# Mutations in a minibinder against dihydroneopterin aldolase

The starting design is a 63-residue minibinder that lays two helices across a largely helical surface of dihydroneopterin aldolase from Azospirillum.

Target sequence: MPDDSQSGYLTIMNVLRPPPASAVMRRYDLVLRDYVGEFRIGVWDHEKTRTQRVRVSLTVTVEVPNRPFVDDLDAVVSYEYLIQGVEAFQQSPHIQLLEVLAEKLLALCLSPPQAVFARVQVEKLEIVPQAAGVGVVLTGARDQSQ

Starting binder: NSSGGSDSDEDNERLKEYFLEVIKEFIQIYEEAKKKGKKKNEKFLERVLQNIIALLKAYDALS

The predicted pose of the binder on its target:
């Protein structure tokens, strides 16, 4: 007997359910700081036959719903993919320019859909002994037009 | 602010190209490590595969 009581029940249930939480967002940063690895990098012939130490620092700003974090790895945007990707790039075929490596790292950084901004810093550690490192910083953003 | 879909489509197309470049490179890295067949590479292969899958999902989301 489909009747007004079934229809009224659905209406009442809609009123008694809280409205969807506001889509208020907040941001936090994922950080990989000062990762030192061996990379095949450089334009000069003596660089093309060996790896050299490169320091990688990544900051990724992610945007998520503004609510308390659940203590569960599957409930957050984890920094693990950054570590995994930087490890993979150490096995990459030779890359001549730090700017190209930085661009690839930027793509990695922005791969989660929640990632809205990233800063990539890569430095050769061995070419200027007086310096802690020499390199480039590349930034990029995902278009978040609203 | 971004104006209309033309600007957003161009940014997405550039990002898709960047994802594809990294995907291709990670596939190459995966295949080379797999050919070596060493047991110590199993953890590395799993990690690279996880990155490839994540990048493929990112690419597909922009399609």
């Amino acid at each position: 007997m489909p009747d007004d009581s079934q229809s009224g029940y659905l209406t009442i249930m809609n009123v008694l359910r809280p409205p969807p939480a506001s889509a208020v967002m907040r941001r936090y940063d994922l950080v990989l700081r000062d990762y030192v690895g061996e990379f095949r990098i450089g334009v000069w012939d003596h660089e093309k036959t060996r790896t050299q130490r490169v320091r990688v620092s990544l900051t990724v700003t992610v945007e998520v719903p503004n609510r308390p974090f659940v203590d569960d790895l599957d409930a957050v945007v984890s920094y693990e993919y950054l570590i995994q990707g930087v490890e993979a790039f150490q096995q990459s075929p030779h890359i001549q320019l730090l700017e190209v490596l930085a661009e690839k790292l930027l793509a990695l950084c922005l791969s989660p859909p929640q990632a809205v901004f990233a800063r990539v810093q890569v430095e050769k550690l061995e070419i200027v002994p007086q310096a802690a490192g020499v390199g480039v910083v590349l930034t990029g953003a995902r278009d978040q037009s609203q | 602010n971004s104006s209309g879909g033309s600007d957003s489509d161009e940014d997405n197309e550039r990002l898709k190209e960047y994802f594809l470049e990294v995907i291709k490179e990670f596939i190459q890295i995966y295949e080379e490590a797999k050919k070596k067949g060493k047991k110590k590479n199993e953890k590395f292969l799993e990690r690279v595969l996880q990155n490839i899958i994540a990048l493929l999902k990112a690419y597909d989301a922009l399609s």

On binder helix 1, F19 rests against target A107, L110 and S111, while V22 and F26 meet target F89. On helix 2, F44, R47, Q50 and N51 face the target between Y81 and Q91. Throughout, residues numbered above 63 are the target's, and all others named are the binder's.

All structures and binding outcomes are computational estimates, and none has been measured. Each trial modifies the current lead, initially the starting design, and is compared with it.

## Trial 1: F19V

The F19V variant is predicted to bind much less strongly than the current lead. Valine is probably too short to cover A107, L110 and S111 as the phenyl ring does, and the binder can no longer be placed reliably.

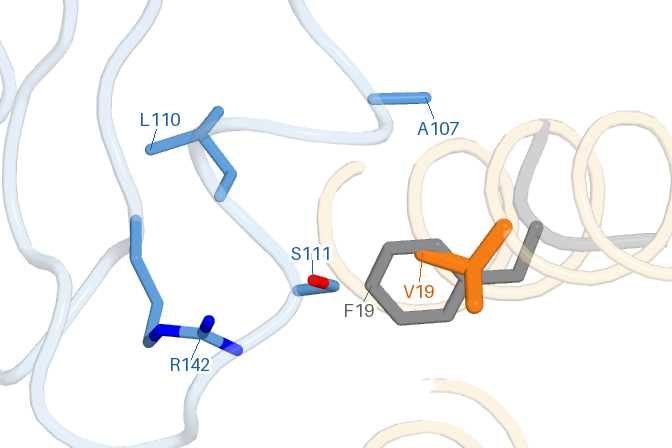
F19V beside target A107, L110 and S111, with the old side chain gray, the new one orange and target residues blue. Only one of the repeated predictions is pictured each time, with dashes for its possible hydrogen bonds; the text follows the consensus of the predictions, so the two can differ.

## Trial 2: N51T+A58T

If N51T+A58T is introduced, predicted binding is severely impaired. N51 hydrogen-bonds to the Y81 backbone and leans on Q84, while A58 touches S111. The variant's position is uncertain. Branched threonine may fit poorly at either helical site, but the two effects cannot be separated.

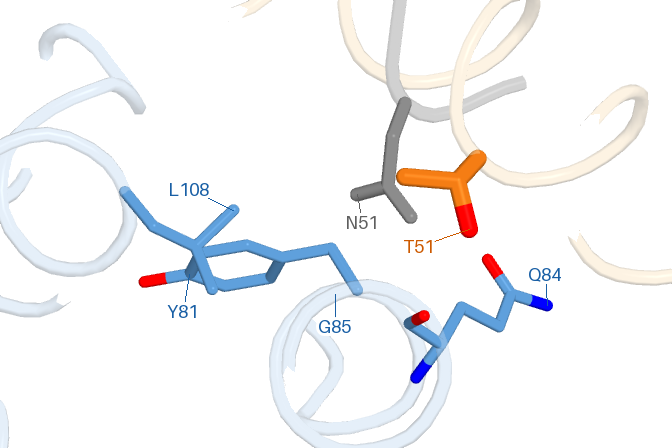
N51T near target Y81, Q84 and G85.

## Trial 3: N51Y

Introducing N51Y gives a steep decline in predicted binding. No dependable arrangement emerges, plausibly because tyrosine is too bulky for the space where the small amide reaches the Y81 backbone.

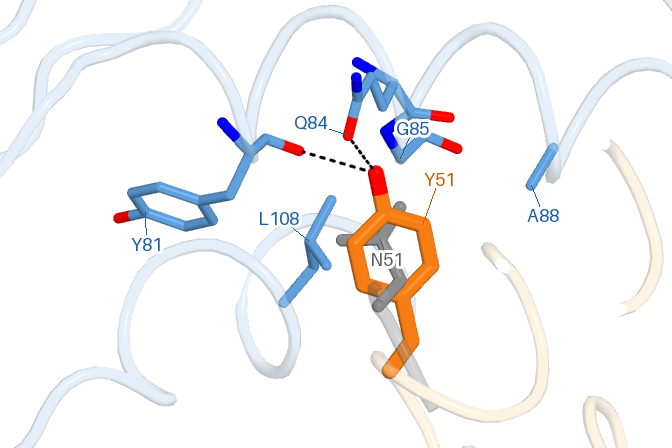
N51Y near target Y81, Q84, G85 and A88.

## Trial 4: F19L

The F19L variant is expected to bind far more weakly. Its placement is unresolved, but since leucine is also nonpolar, the result suggests that the patch around L110 needs more than hydrophobicity.

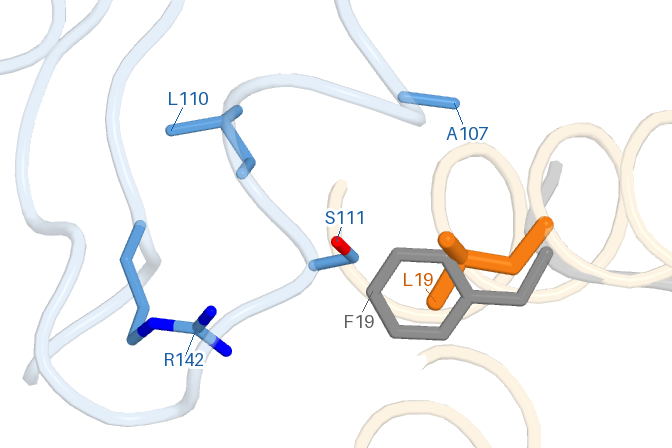
F19L facing target A107, L110 and S111.

## Trial 5: F19I

With F19I, modelled binding is impaired, and the fit is again uncertain. The loss is milder than with valine or leucine, yet all three point to a preference for phenylalanine's broad, flat ring.

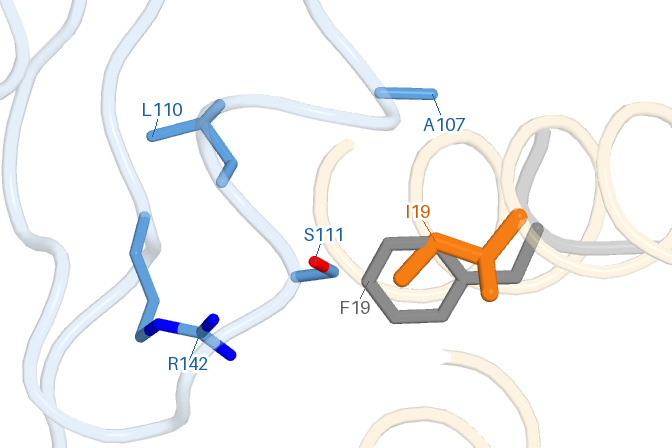
F19I with target A107, L110 and S111.

## Trial 6: Y18L

Y18L brings an improvement in predicted binding. Leucine gives up tyrosine's hydrogen bond to E103 but stays against that residue, and binder R14 gains a salt bridge to it. The smaller side chain may let the carboxylate pair with a charged partner. This variant becomes the current lead.

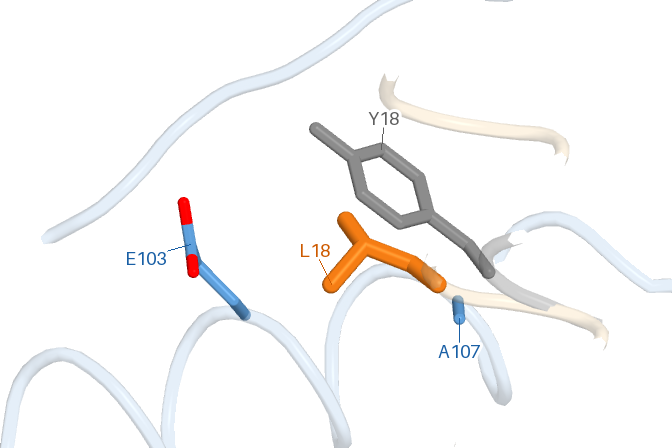
Y18L beside target E103 and A107.

## Trial 7: F44I+V48M

The F44I+V48M variant is computed to bind much less strongly. M48 settles against A88, which valine only grazes, but I44 loses the ring's contacts with E87 and A88. The N51 hydrogen bond to Y81 also disappears. The added packing apparently cannot offset these losses.

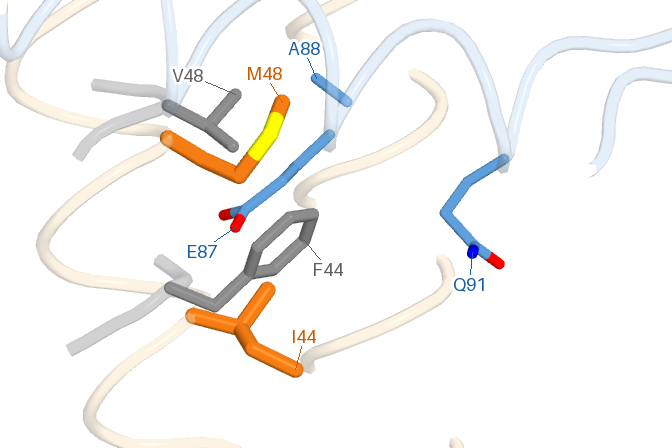
F44I+V48M opposite target E87, A88 and Q91.

## Trial 8: F44R

If F44R is introduced, predicted binding suffers. Arginine could in principle pair with E87, but it finds no stable contact to replace the ring's packing on E87 and A88.

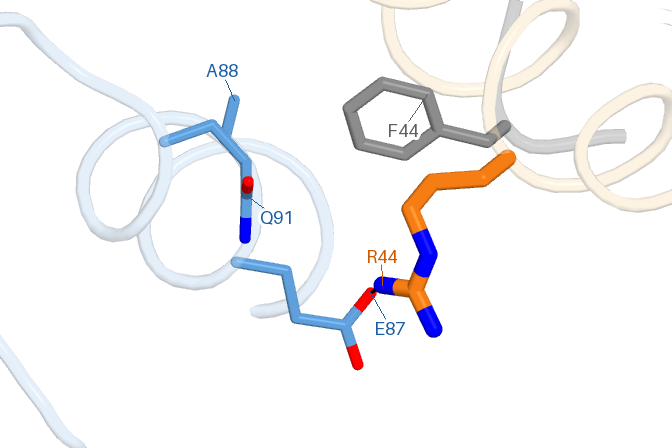
F44R near target E87, A88 and Q91.

## Trial 9: E25D

Introducing E25D improves computed binding. Aspartate keeps the salt bridge to K104 without packing along that lysine, and binder Q28 now meets P93. The shorter acid may let helix 1 settle nearer that loop. E25D joins Y18L in the current lead.

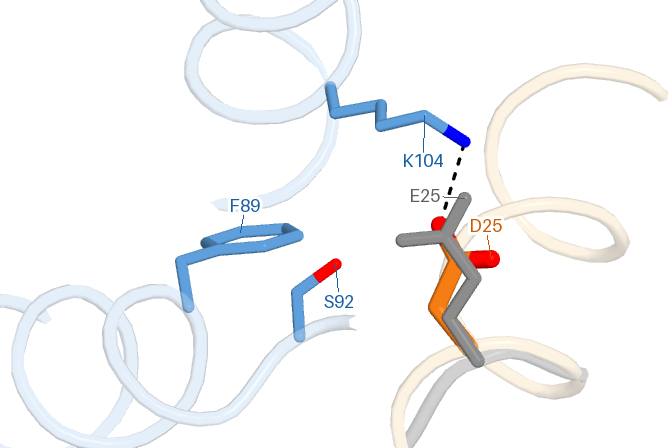
E25D among target F89, S92 and K104.

## Trial 10: S8A

The S8A variant is predicted to bind about as strongly as the current lead and is not kept. Either residue touches D143 from a binder loop, so the hydroxyl seems dispensable.

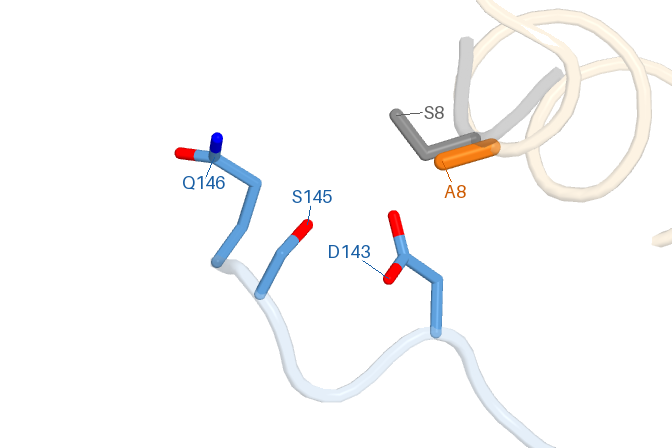
S8A near target D143, S145 and Q146.

## Trial 11: I29H

With I29H, the prediction is a severe impairment. Isoleucine nestles against Q91 and S92, where a polar, rigid imidazole may fit badly, although the variant's arrangement is too uncertain to confirm this.

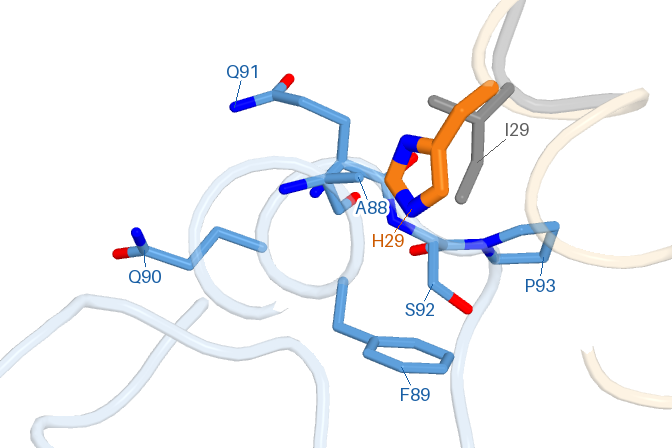
I29H, overlaid on the earlier design's placement, near target Q91 and S92.

## Trial 12: S8L

S8L produces no clear shift in predicted binding and is set aside. Leucine still touches D143, and a new salt bridge from binder E21 to K104 brings no evident benefit.

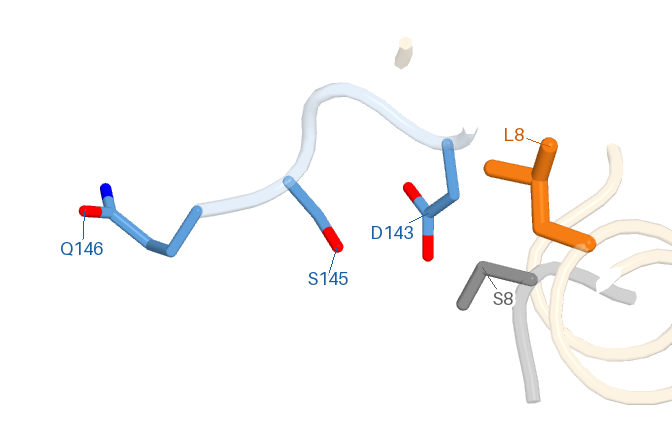
S8L beside target D143, S145 and Q146.

## Trial 13: F44I

The F44I variant is expected to bind less strongly. Contacts with A88 and Q91 vanish, as do F26's contact with G85 and N51's hydrogen bonds to the Y81 and G85 backbones. The ring may therefore help seat the wider interface.

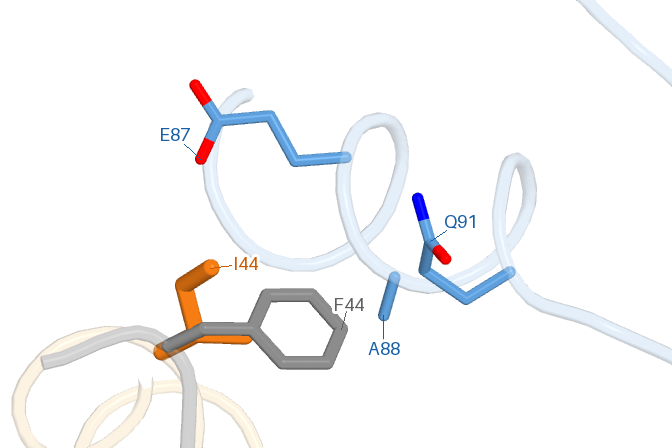
F44I facing target E87, A88 and Q91.

## Trial 14: A54M+A58G

If A54M+A58G is introduced, predicted binding improves. M54 reaches S111 and P112, where alanine has no lasting contact, and G58 trades side-chain packing on S111 for a hydrogen bond between backbones. Binder K57 and A61 gain contact with P113, while S8 leaves D143 and F26 leaves G85.

Longer reach at 54 and closer approach at 58 could both contribute, and neither can be credited alone. Both mutations enter the current lead.

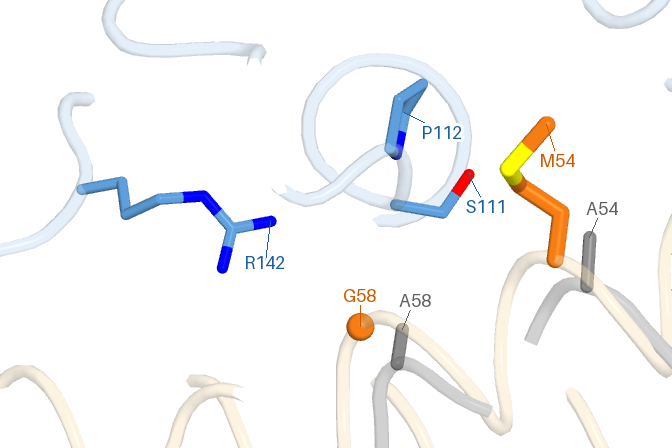
A54M+A58G against target S111, P112 and R142.

## Trial 15: G58Q

Introducing G58Q causes a large decline in modelled binding. Glutamine touches S111 and P113, and M54 gains Y81, but the backbone bond to S111 is lost, along with N51's bonds to Y81 and G85 and K57's contact with P113. The larger side chain probably props helix 2 out of position.

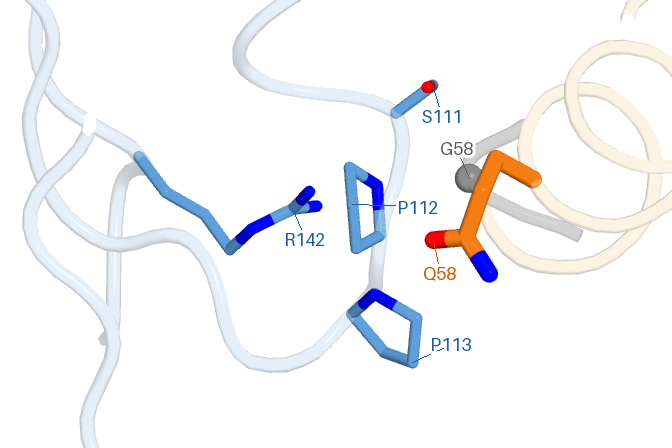
G58Q beside target S111, P112 and P113.

## Trial 16: Q28F

The Q28F variant is computed to bind about as strongly as the current lead, which stands. Both side chains lie against P93, and neither the ring nor S8's restored contact with D143 offers an apparent advantage.

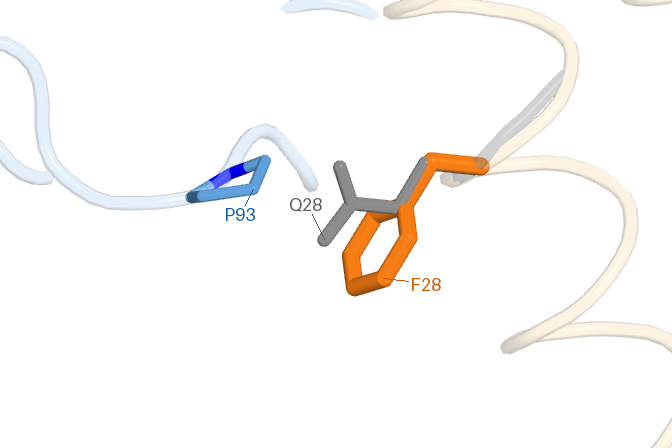
Q28F next to target P93.

## Trial 17: R47L

With R47L, predicted binding is essentially unchanged, and the mutation is not retained. Leucine keeps the Q84 contact but loses the salt bridge to E87, which F44 now touches. That charge pair seems either minor or readily compensated.

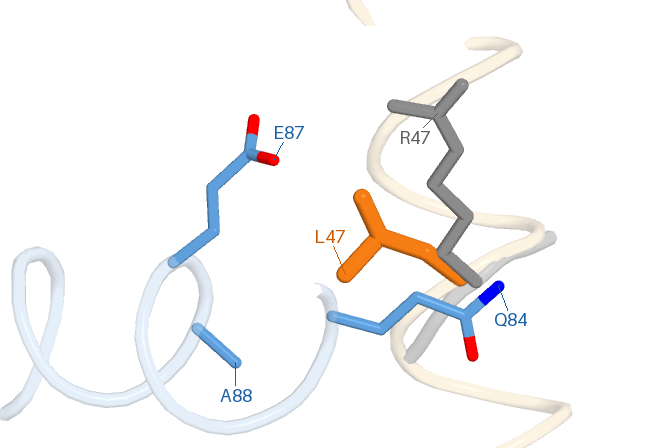
R47L near target Q84, E87 and A88.

## Trial 18: D25E+R47T

D25E+R47T gives no appreciable shift in predicted binding and is not adopted. E25 keeps the K104 salt bridge, packs along that lysine and hydrogen-bonds to S92. T47 holds Q84 but loses E87, and F26 leaves L108. Given aspartate's earlier advantage, the contacts do not explain the tie.

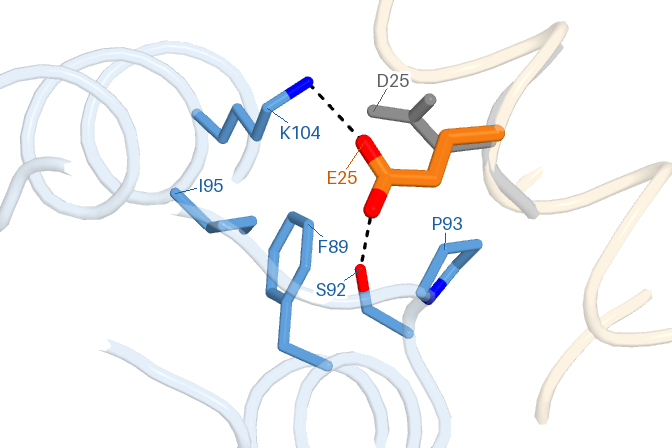
D25E among target F89, S92 and K104.

## Trial 19: F44K

The F44K variant is predicted to bind less strongly. Lysine only brushes Q91, whereas phenylalanine covers A88 and Q91, and F26 loses L108. A flexible, charged chain again seems a poor substitute for the ring.

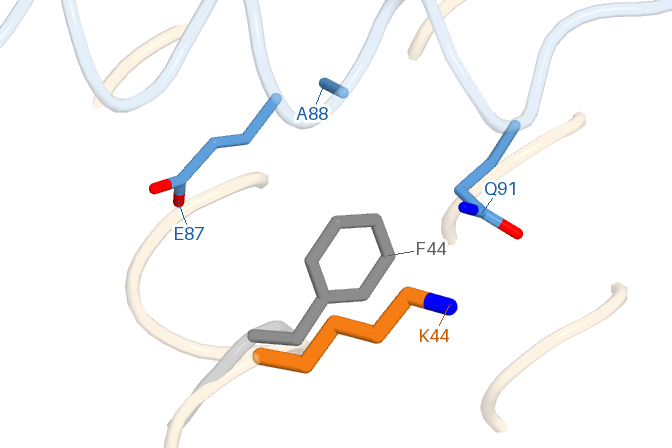
F44K opposite target E87, A88 and Q91.

## The design carrying Y18L+E25D+A54M+A58G

This is the best design overall. It is predicted to bind far better than the start, with a confidently modelled interface.

Final binder: NSSGGSDSDEDNERLKELFLEVIKDFIQIYEEAKKKGKKKNEKFLERVLQNIIMLLKGYDALS

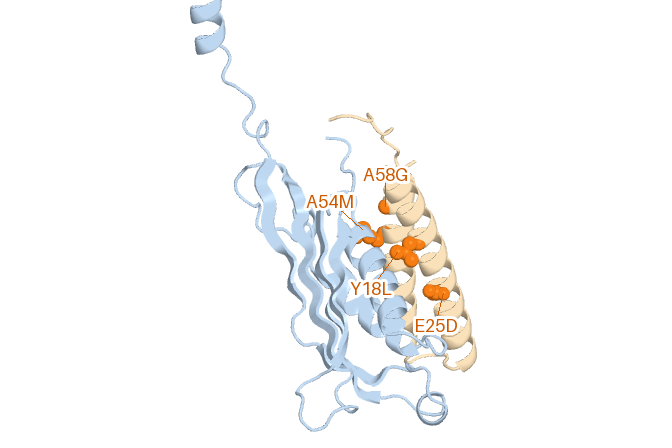
The final complex, with the target pale blue, the binder pale orange and side chains that differ from the start as orange spheres.

## What this target wants from a binder

The predictions favor a nonpolar core of well-matched shapes: phenylalanine at 19 over A107, L110 and S111, phenylalanine at 44 over A88 and Q91, and isoleucine at 29 against Q91 and S92. V22 and F26 cover F89, though neither is varied here.

Helix 2 appears to benefit from lying close to the target backbone, with asparagine at 51 bonding to Y81 and G85, and methionine at 54 paired with glycine at 58 near S111 and P112. On helix 1, leucine is preferred to tyrosine at 18, and an acid at 25 pairs with K104, with aspartate ahead in the direct comparison. Positions 8, 28 and 47 tolerate the substitutions tried.

The predictions argue against aliphatic replacements for either F19 or F44, positive charge at 44, histidine at 29, and bulky side chains at 51 or 58.